# Designing a minibinder against a DUF4174 protein

The target is a DUF4174 domain-containing protein from Roseovarius.

Target sequence: MKKLFVLIFMALAAFPAYAQDSAERDPSGDSPIIFDGVRTDLNEFLWIKRPLVVFADAPADPRYVEQMQFLTDRLEALDARDVVVLTDTDPGARSDLRQQFHPRGFMLILLGKDGTIYLRKPFPWDVREISRVIDKLPTRQREMRENSGGS

Starting binder: LEMLKRGLKLLEAKKRAIKRVQRRLRRMLKRRLKDLKHPKISEHFRENAERVAKRLRKALKAREAEKKFVEYVIKLTKEEIAKQEAEEAAQ

Backbone model:
């Protein structure tokens, strides 16, 4: 009897809720979908992923901090839509992305799988808003039909 | 007897929580494996997908071991509840 209650306690204590997220949100810096945009070639993603580019003049920019918090809080929703997040907080590096998009300060850009710009905003957007834009894209609607329980 | 029934309810909720995490991790792993099969991915993207997939597999293995332990304790708890209920019915 006494040993059974010890086992019950051990079973309930062995798996704390915060440990459930560690594999999804690696604090060591390896993310399933967040990459350094300064060294990134967008052609890698053509017809594979939907780049979400986050520009800021510095990592401490409050809009950048807020945007990245929105994204990291809902990474699976982005991943399910084949989003990759590309960050660029170093204007002095004059990255290929900066030469292509010419951001001023904070800028959020969403590209479709076809390389077309579908979103360009100078302020943070939450993932639900970004997801609504993606879910209206023809490529996304085709994916949802092909992946639905009907397939 | 009442404490055993309360413990069982908590154990079943724990098992359900573990299963929810496992489903989420399996979806993420499936997407990384799909990325690895893409013919045009860059080496950097491939290396990241491989590292994340390895981490997800390790996490899934850990969750499976935890689930099996919870299932074992559930089994023992149910057996003890059934034993005590049978003893009370016999009195």

All structures and binding changes here come from a computational model that judges predicted interfaces; none is measured.

## Along the two binder helices

Round 1 changes the binder by I18E, K40F and R63F. Ile18 rests on target Phe15, Lys40 grazes target Glu44 and Ile48, and Arg63 has no lasting partner. The predicted outcome for engagement of the target is no change, so the starting design remains the incumbent. Glu18 loses contact and Phe40 stays peripheral, while Phe63 meets target Tyr18 and Ala19, perhaps trading one nonpolar contact for another.

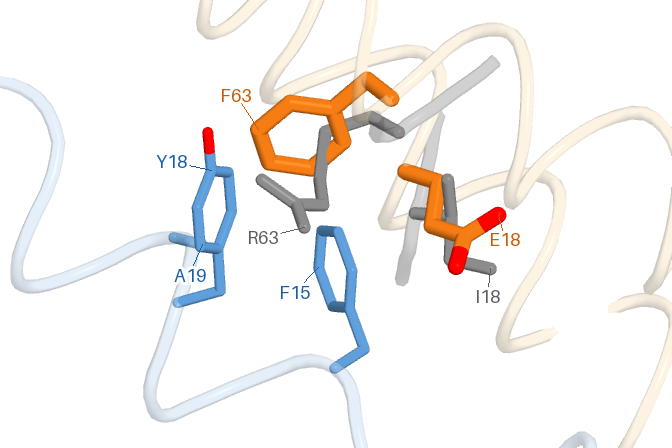
R63F and I18E near target Phe15, Tyr18 and Ala19, with old side chains gray, new ones orange and target residues blue. These views use one predicted model apiece and draw its polar contacts as dashes; a bond that most other predictions lack is treated as absent in the text.

Round 2 brings G7K, L25H and V73L. Gly7 and Leu25 skim target Ile8 and Ala23 respectively, and Val73 lies against target Leu7, Ile8 and Ala11. The changes likely leave complex formation unaffected and are dropped. Lys7 reaches target Phe5 and Ile8, His25 hydrogen-bonds to target Glu24, and Leu73 gives up Ala11. The greasy patch seems to accept either aliphatic residue at 73.

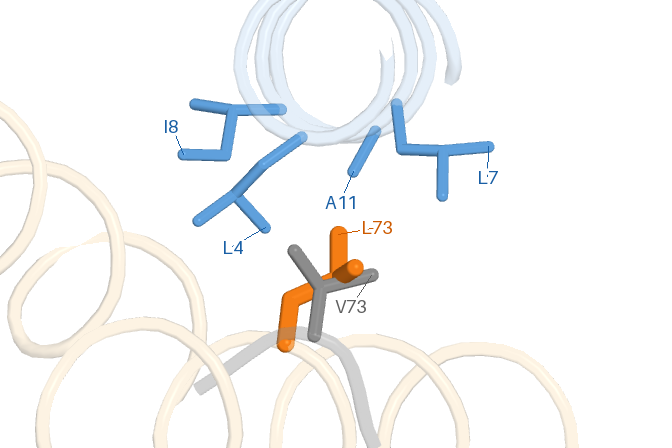
V73L beside target Leu4, Leu7, Ile8 and Ala11.

Round 3 tries D35Y, N48L and E66Y. Asp35 forms a salt bridge with target Lys49, Asn48 hydrogen-bonds to the backbone of target Ser31 and touches Phe35, and Glu66 leans on target Phe15. This binder is predicted to hold the target far more loosely and is discarded. The pose shifts: Tyr35 finds no partner, Leu48 meets target Phe35 and Phe45, and Tyr66 contacts target Ala11, Ala14 and Ala19. Losing both the salt bridge and the Ser31 hydrogen bond plausibly outweighs these additions.

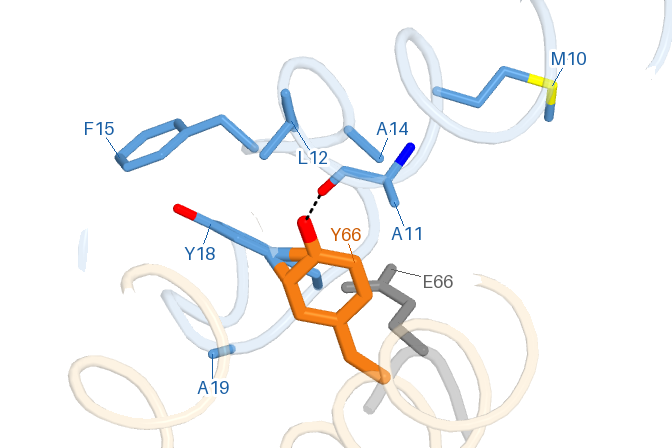
E66Y among target Ala11, Ala14, Phe15 and Ala19.

Round 4 combines K14S, F45M and V52T. Lys14 hydrogen-bonds to the backbone of target Leu12 and Phe15, binder Phe45 nestles against target Phe35, Phe45 and Lys49, and Val52 covers target Pro32. The mutant should bind much as the incumbent does and is not kept. Ser14 makes only glancing contact, but Thr52 retains Pro32 and Met45 lies along target Glu44, Phe45, Ile48 and Lys49. A flexible nonpolar chain apparently can replace the ring.

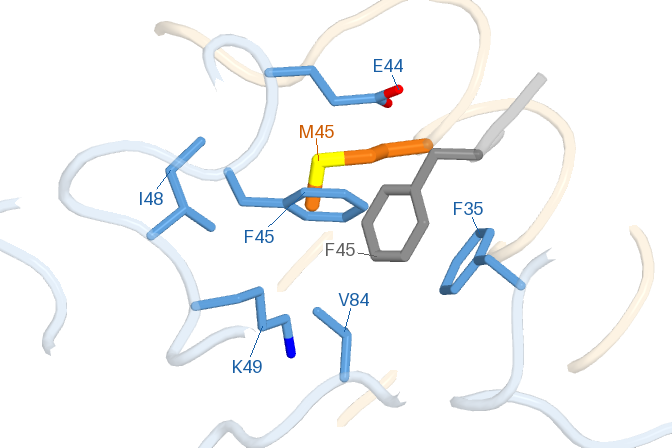
F45M beside target Phe35, Glu44, Phe45, Ile48 and Lys49.

## The target's Asp30 loop and hydrophobic patches

Round 5 introduces A17R, R55K and E80N. Ala17 has no stable contact, Arg55 pairs with target Asp26 and bonds to the backbone of Ala23 and Asp30, and Glu80 touches target Met1 and Leu4. Per the model, recognition probably stays intact, and the incumbent stands. Arg17 remains unengaged, Asn80 keeps the same neighbors, and Lys55 bridges to Asp26 and Asp30, which may offset the lost backbone bonds.

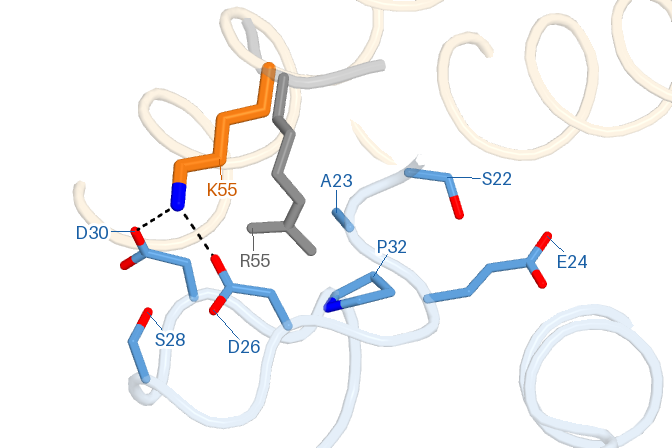
R55K near target Ala23, Asp26 and Asp30.

Round 6 makes M28S, R51Y and F69L. Met28 contacts target Glu24 and Pro32, Arg51 pairs with target Asp30, and Phe69 covers target Leu7, Met10 and Ala11. The computed outcome for engagement is a loss, and the changes are dropped. Ser28 and Leu69 hardly reach the target, while Tyr51 hydrogen-bonds to Asp30 without supplying a charge. Thinner packing or the missing salt bridge could be responsible.

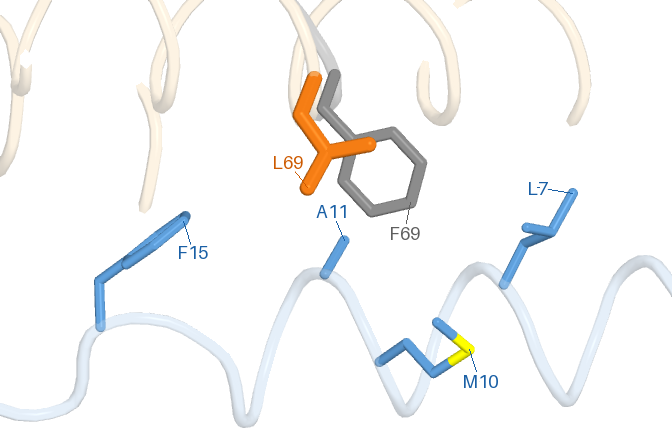
F69L near target Leu7, Met10, Ala11 and Phe15.

Round 7 tests L25N, F45L and R63N. Leu25 grazes target Ala23, binder Phe45 sits against target Phe35, Phe45 and Lys49, and Arg63 is unengaged. Together the changes likely favor complex formation, and this design becomes the incumbent. Asn25 and Asn63 only brush the region around target Tyr18. Leu45 fits against target Phe35, Glu44 and Phe45, while binder His44 now touches Phe35 and hydrogen-bonds to Glu44. A smaller residue at 45 may let its neighbor settle in, but similar His44 contacts accompanied Met45 without a gain, so the cause is uncertain.

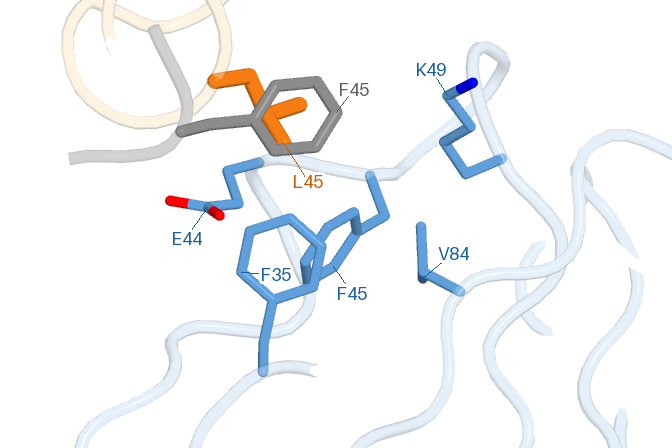
F45L against target Phe35, Glu44 and Phe45.

Round 8 applies L11Q, A59D and F69I. Leu11 touches target Ile8 and Leu12, Ala59 skims target Ala17, and Phe69 covers target Leu7, Met10 and Ala11. The variant is predicted to bind about as tightly as the incumbent, which stays. The pose moves, Gln11 and Ile69 keep only faint contact, and Asp59 has none. That so much packing can go suggests the target's N-terminal helix contributes little.

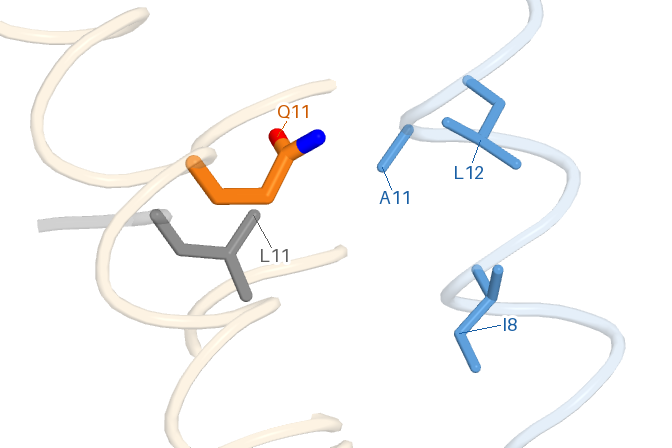
L11Q near target Ile8, Ala11 and Leu12.

## Around target Lys49 and Glu44

Round 9 makes R32N, D35W and E66I. Arg32 pairs with target Asp79, though close to the like charge of target Lys49. Asp35 pairs with that lysine, and Glu66 touches target Pro16 and bonds to the backbone of Ala17. The mutant should bind less avidly than the incumbent and is set aside. Asn32 disengages, Ile66 only brushes the target, and Trp35 lies on target Ile48 and Lys49. As in round 3, an aromatic residue replaces Asp35, and the likely lesson is that packing does not repay lost charge pairing here.

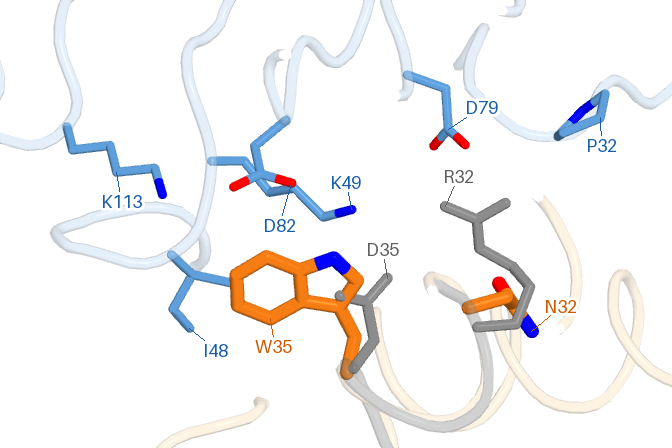
D35W and R32N near target Ile48, Lys49 and Asp79.

Round 10 tries L4I, L10Y and I41R. Leu4 touches target Phe5, Leu10 touches target Leu12, and Ile41 grazes target Ile48. The model suggests recognition is essentially unaltered, so nothing carries forward. Ile4 adds target Met1, Tyr10 keeps Leu12, and Arg41 hydrogen-bonds to the backbone of target Asn43 and Leu46. Binder His44 and Leu45 lose target Phe35, however, possibly cancelling the benefit.

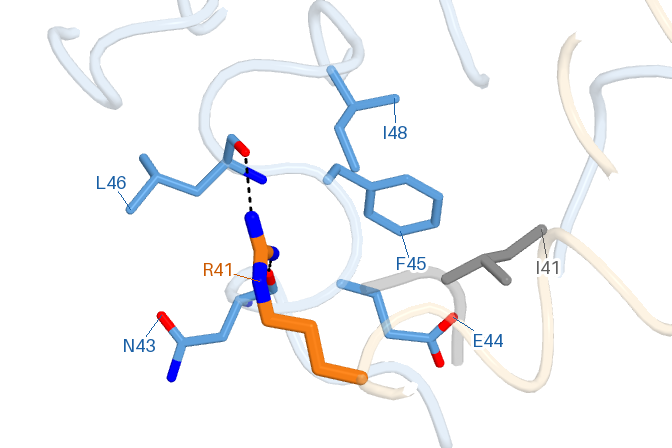
I41R near target Asn43, Leu46 and Ile48, with the old binder overlaid on the new pose.

## The target's Glu76 helix and neighboring surfaces

Round 11 brings R24V, M28F and L45F. Arg24 rests on target Glu76, Met28 on target Pro32 and Glu76, and Leu45 on target Phe35, Glu44 and Phe45. The predicted effect on engagement is negligible, and the incumbent holds. Phe28 spreads across target Gln20, Pro32, Leu75, Glu76 and Asp79, but Val24 nearly loses Glu76. With Phe45 restored, binder His44 gives up target Phe35 and its Glu44 hydrogen bond. Gains and losses may balance.

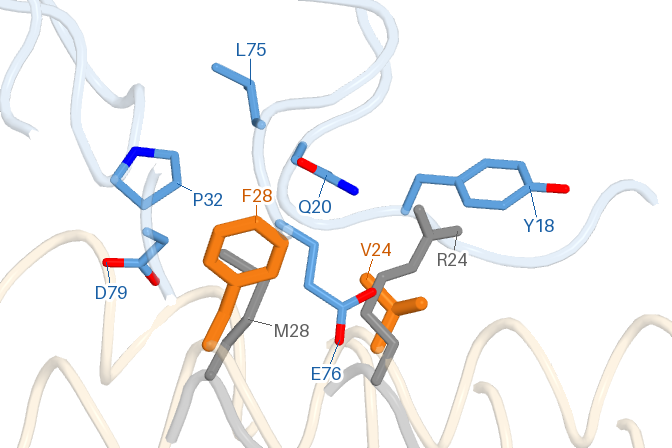
M28F and R24V near target Pro32, Leu75, Glu76 and Asp79.

Round 12 combines H38V, R55K and E66V. His38 touches target Ile48, Arg55 pairs and hydrogen-bonds with target Asp30, and Glu66 contacts target Pro16 and Ala17. The changes likely make no difference to complex formation and are not retained. Val38 keeps Ile48, while Lys55 and Val66 make only slight contact. Neither Arg55 nor Glu66 appears essential, which points toward positions 32 and 35 as the source of the loss in round 9.

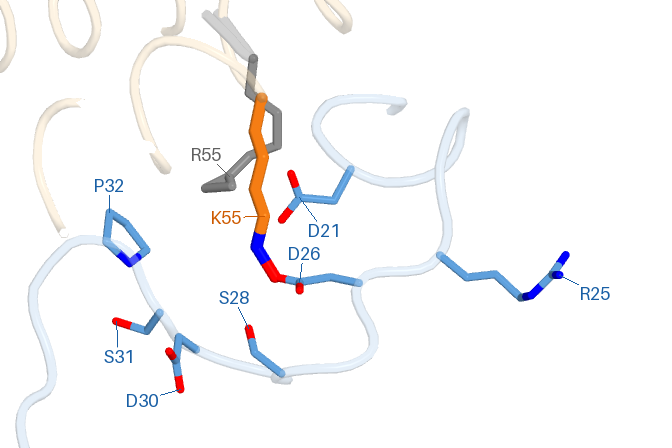
R55K near target Ser28 and Asp30.

Round 13 tests M28F, R31Y and N48H. Met28 touches target Pro32 and Glu76, Arg31 bridges to target Glu76 and Asp79 beside Ala80, and Asn48 contacts target Phe35 and the Ser31 backbone. This binder is predicted to grip the target more tightly and becomes the incumbent. Phe28 covers Pro32, Leu75, Glu76 and Asp79, Tyr31 lies on Asp79 and Ala80, and binder Lys34 gains a salt bridge to target Asp82. His48 preserves the Ser31 hydrogen bond and Phe35 contact while adding target Asp30 and Pro32. Broader packing probably helps, though no change is isolated, and Phe28 brought no net gain in round 11.

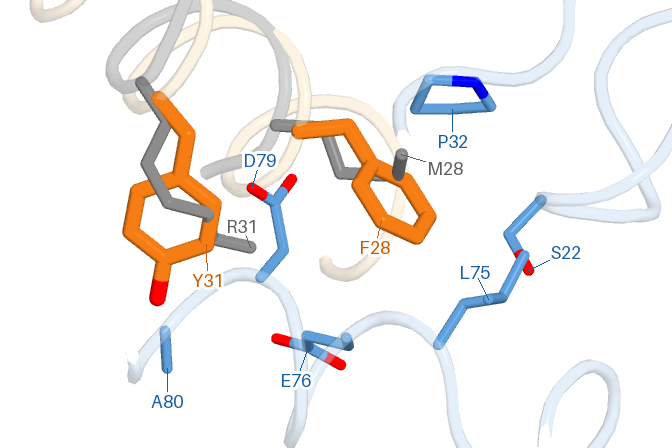
M28F and R31Y against target Pro32, Leu75, Glu76, Asp79 and Ala80.

Round 14 introduces N25S, F69E and L76H. Asn25 has no steady partner, Phe69 covers target Leu7, Met10 and Ala11, and Leu76 skims target Leu4 and Leu7. The mutant should bind about as well as the incumbent, which is retained. Ser25 and Glu69 are unengaged, and His76 just brushes Leu4. Phe69 again looks dispensable, so the loss in round 6 more likely arose at position 28 or 51.

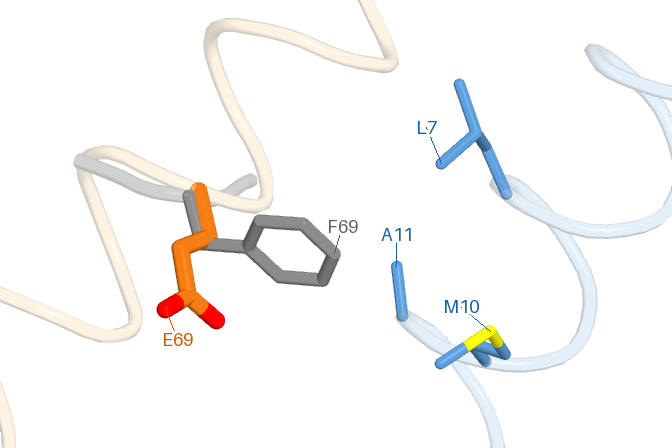
F69E near target Leu7, Met10 and Ala11.

Round 15 makes G7V, L45D and H48F. Gly7 grazes target Ile8, Leu45 sits on target Phe35, Glu44 and Phe45, and His48 contacts target Asp30, Pro32, Phe35 and the Ser31 backbone. Per the model, the changes probably impair recognition severely, and they are dropped. No reliable pose emerges, so new contacts cannot be described. Plausibly, Asp45 puts a negative charge against aromatic rings and Glu44, while Phe48, like Leu48 earlier, cannot supply the hydrogen bond to Ser31.

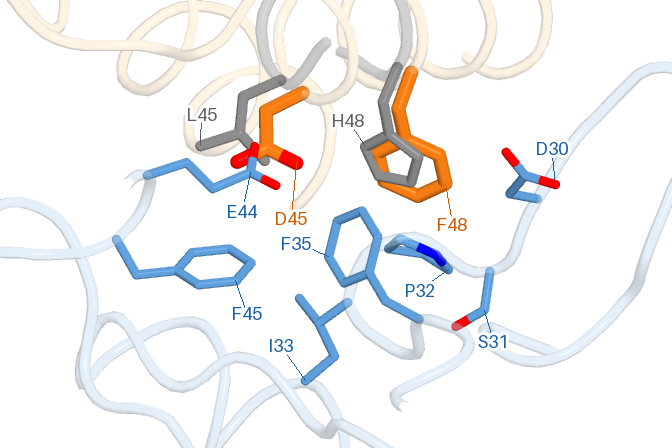
H48F and L45D near target Ser31, Phe35, Glu44 and Phe45, with the variant overlaid on the earlier design's pose.

## The assembled interface

The best design is that of round 13, carrying L25N, M28F, R31Y, F45L, N48H and R63N. It is predicted to bind far better than the start, with a confidently modelled interface.

Final binder: LEMLKRGLKLLEAKKRAIKRVQRRNRRFLKYRLKDLKHPKISEHLREHAERVAKRLRKALKANEAEKKFVEYVIKLTKEEIAKQEAEEAAQ

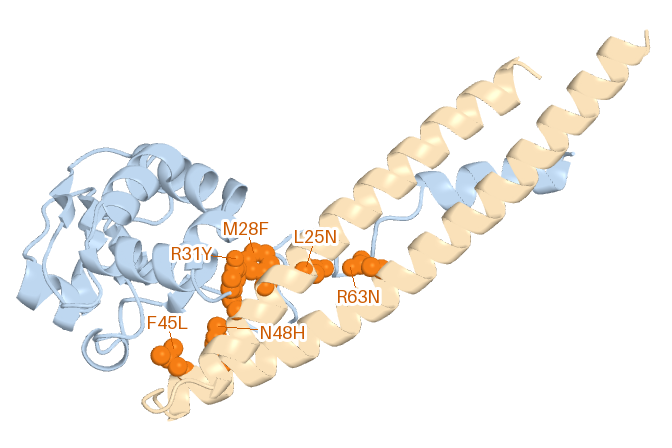
The final complex, with the target pale blue, the binder pale orange and side chains that differ from the start as orange spheres.

Because changes came in groups, the preferences at individual positions are inferences. The predictions favor a binder that covers the target's Pro32 and Phe35 region and the helix bearing Glu76 and Asp79. Binder position 45 suits a nonpolar side chain, leucine in the best design, against target Phe35 and Phe45. Position 48 suits a hydrogen-bonding residue such as histidine, facing the target's Ser31 backbone. Aromatic residues at 28 and 31 work alongside it by covering target Pro32, Leu75, Asp79 and Ala80.

The predictions also favor keeping complementary charges: binder Asp35 for target Lys49, Arg32 for Asp79 and Arg51 for Asp30. Contacts with the target's N-terminal helix, including those of binder Phe69, seem more forgiving. The changes to avoid are an aromatic residue at 35, a charge-losing swap at 32 or 51, a small polar residue at 28, an acid at 45 and a purely nonpolar side chain at 48.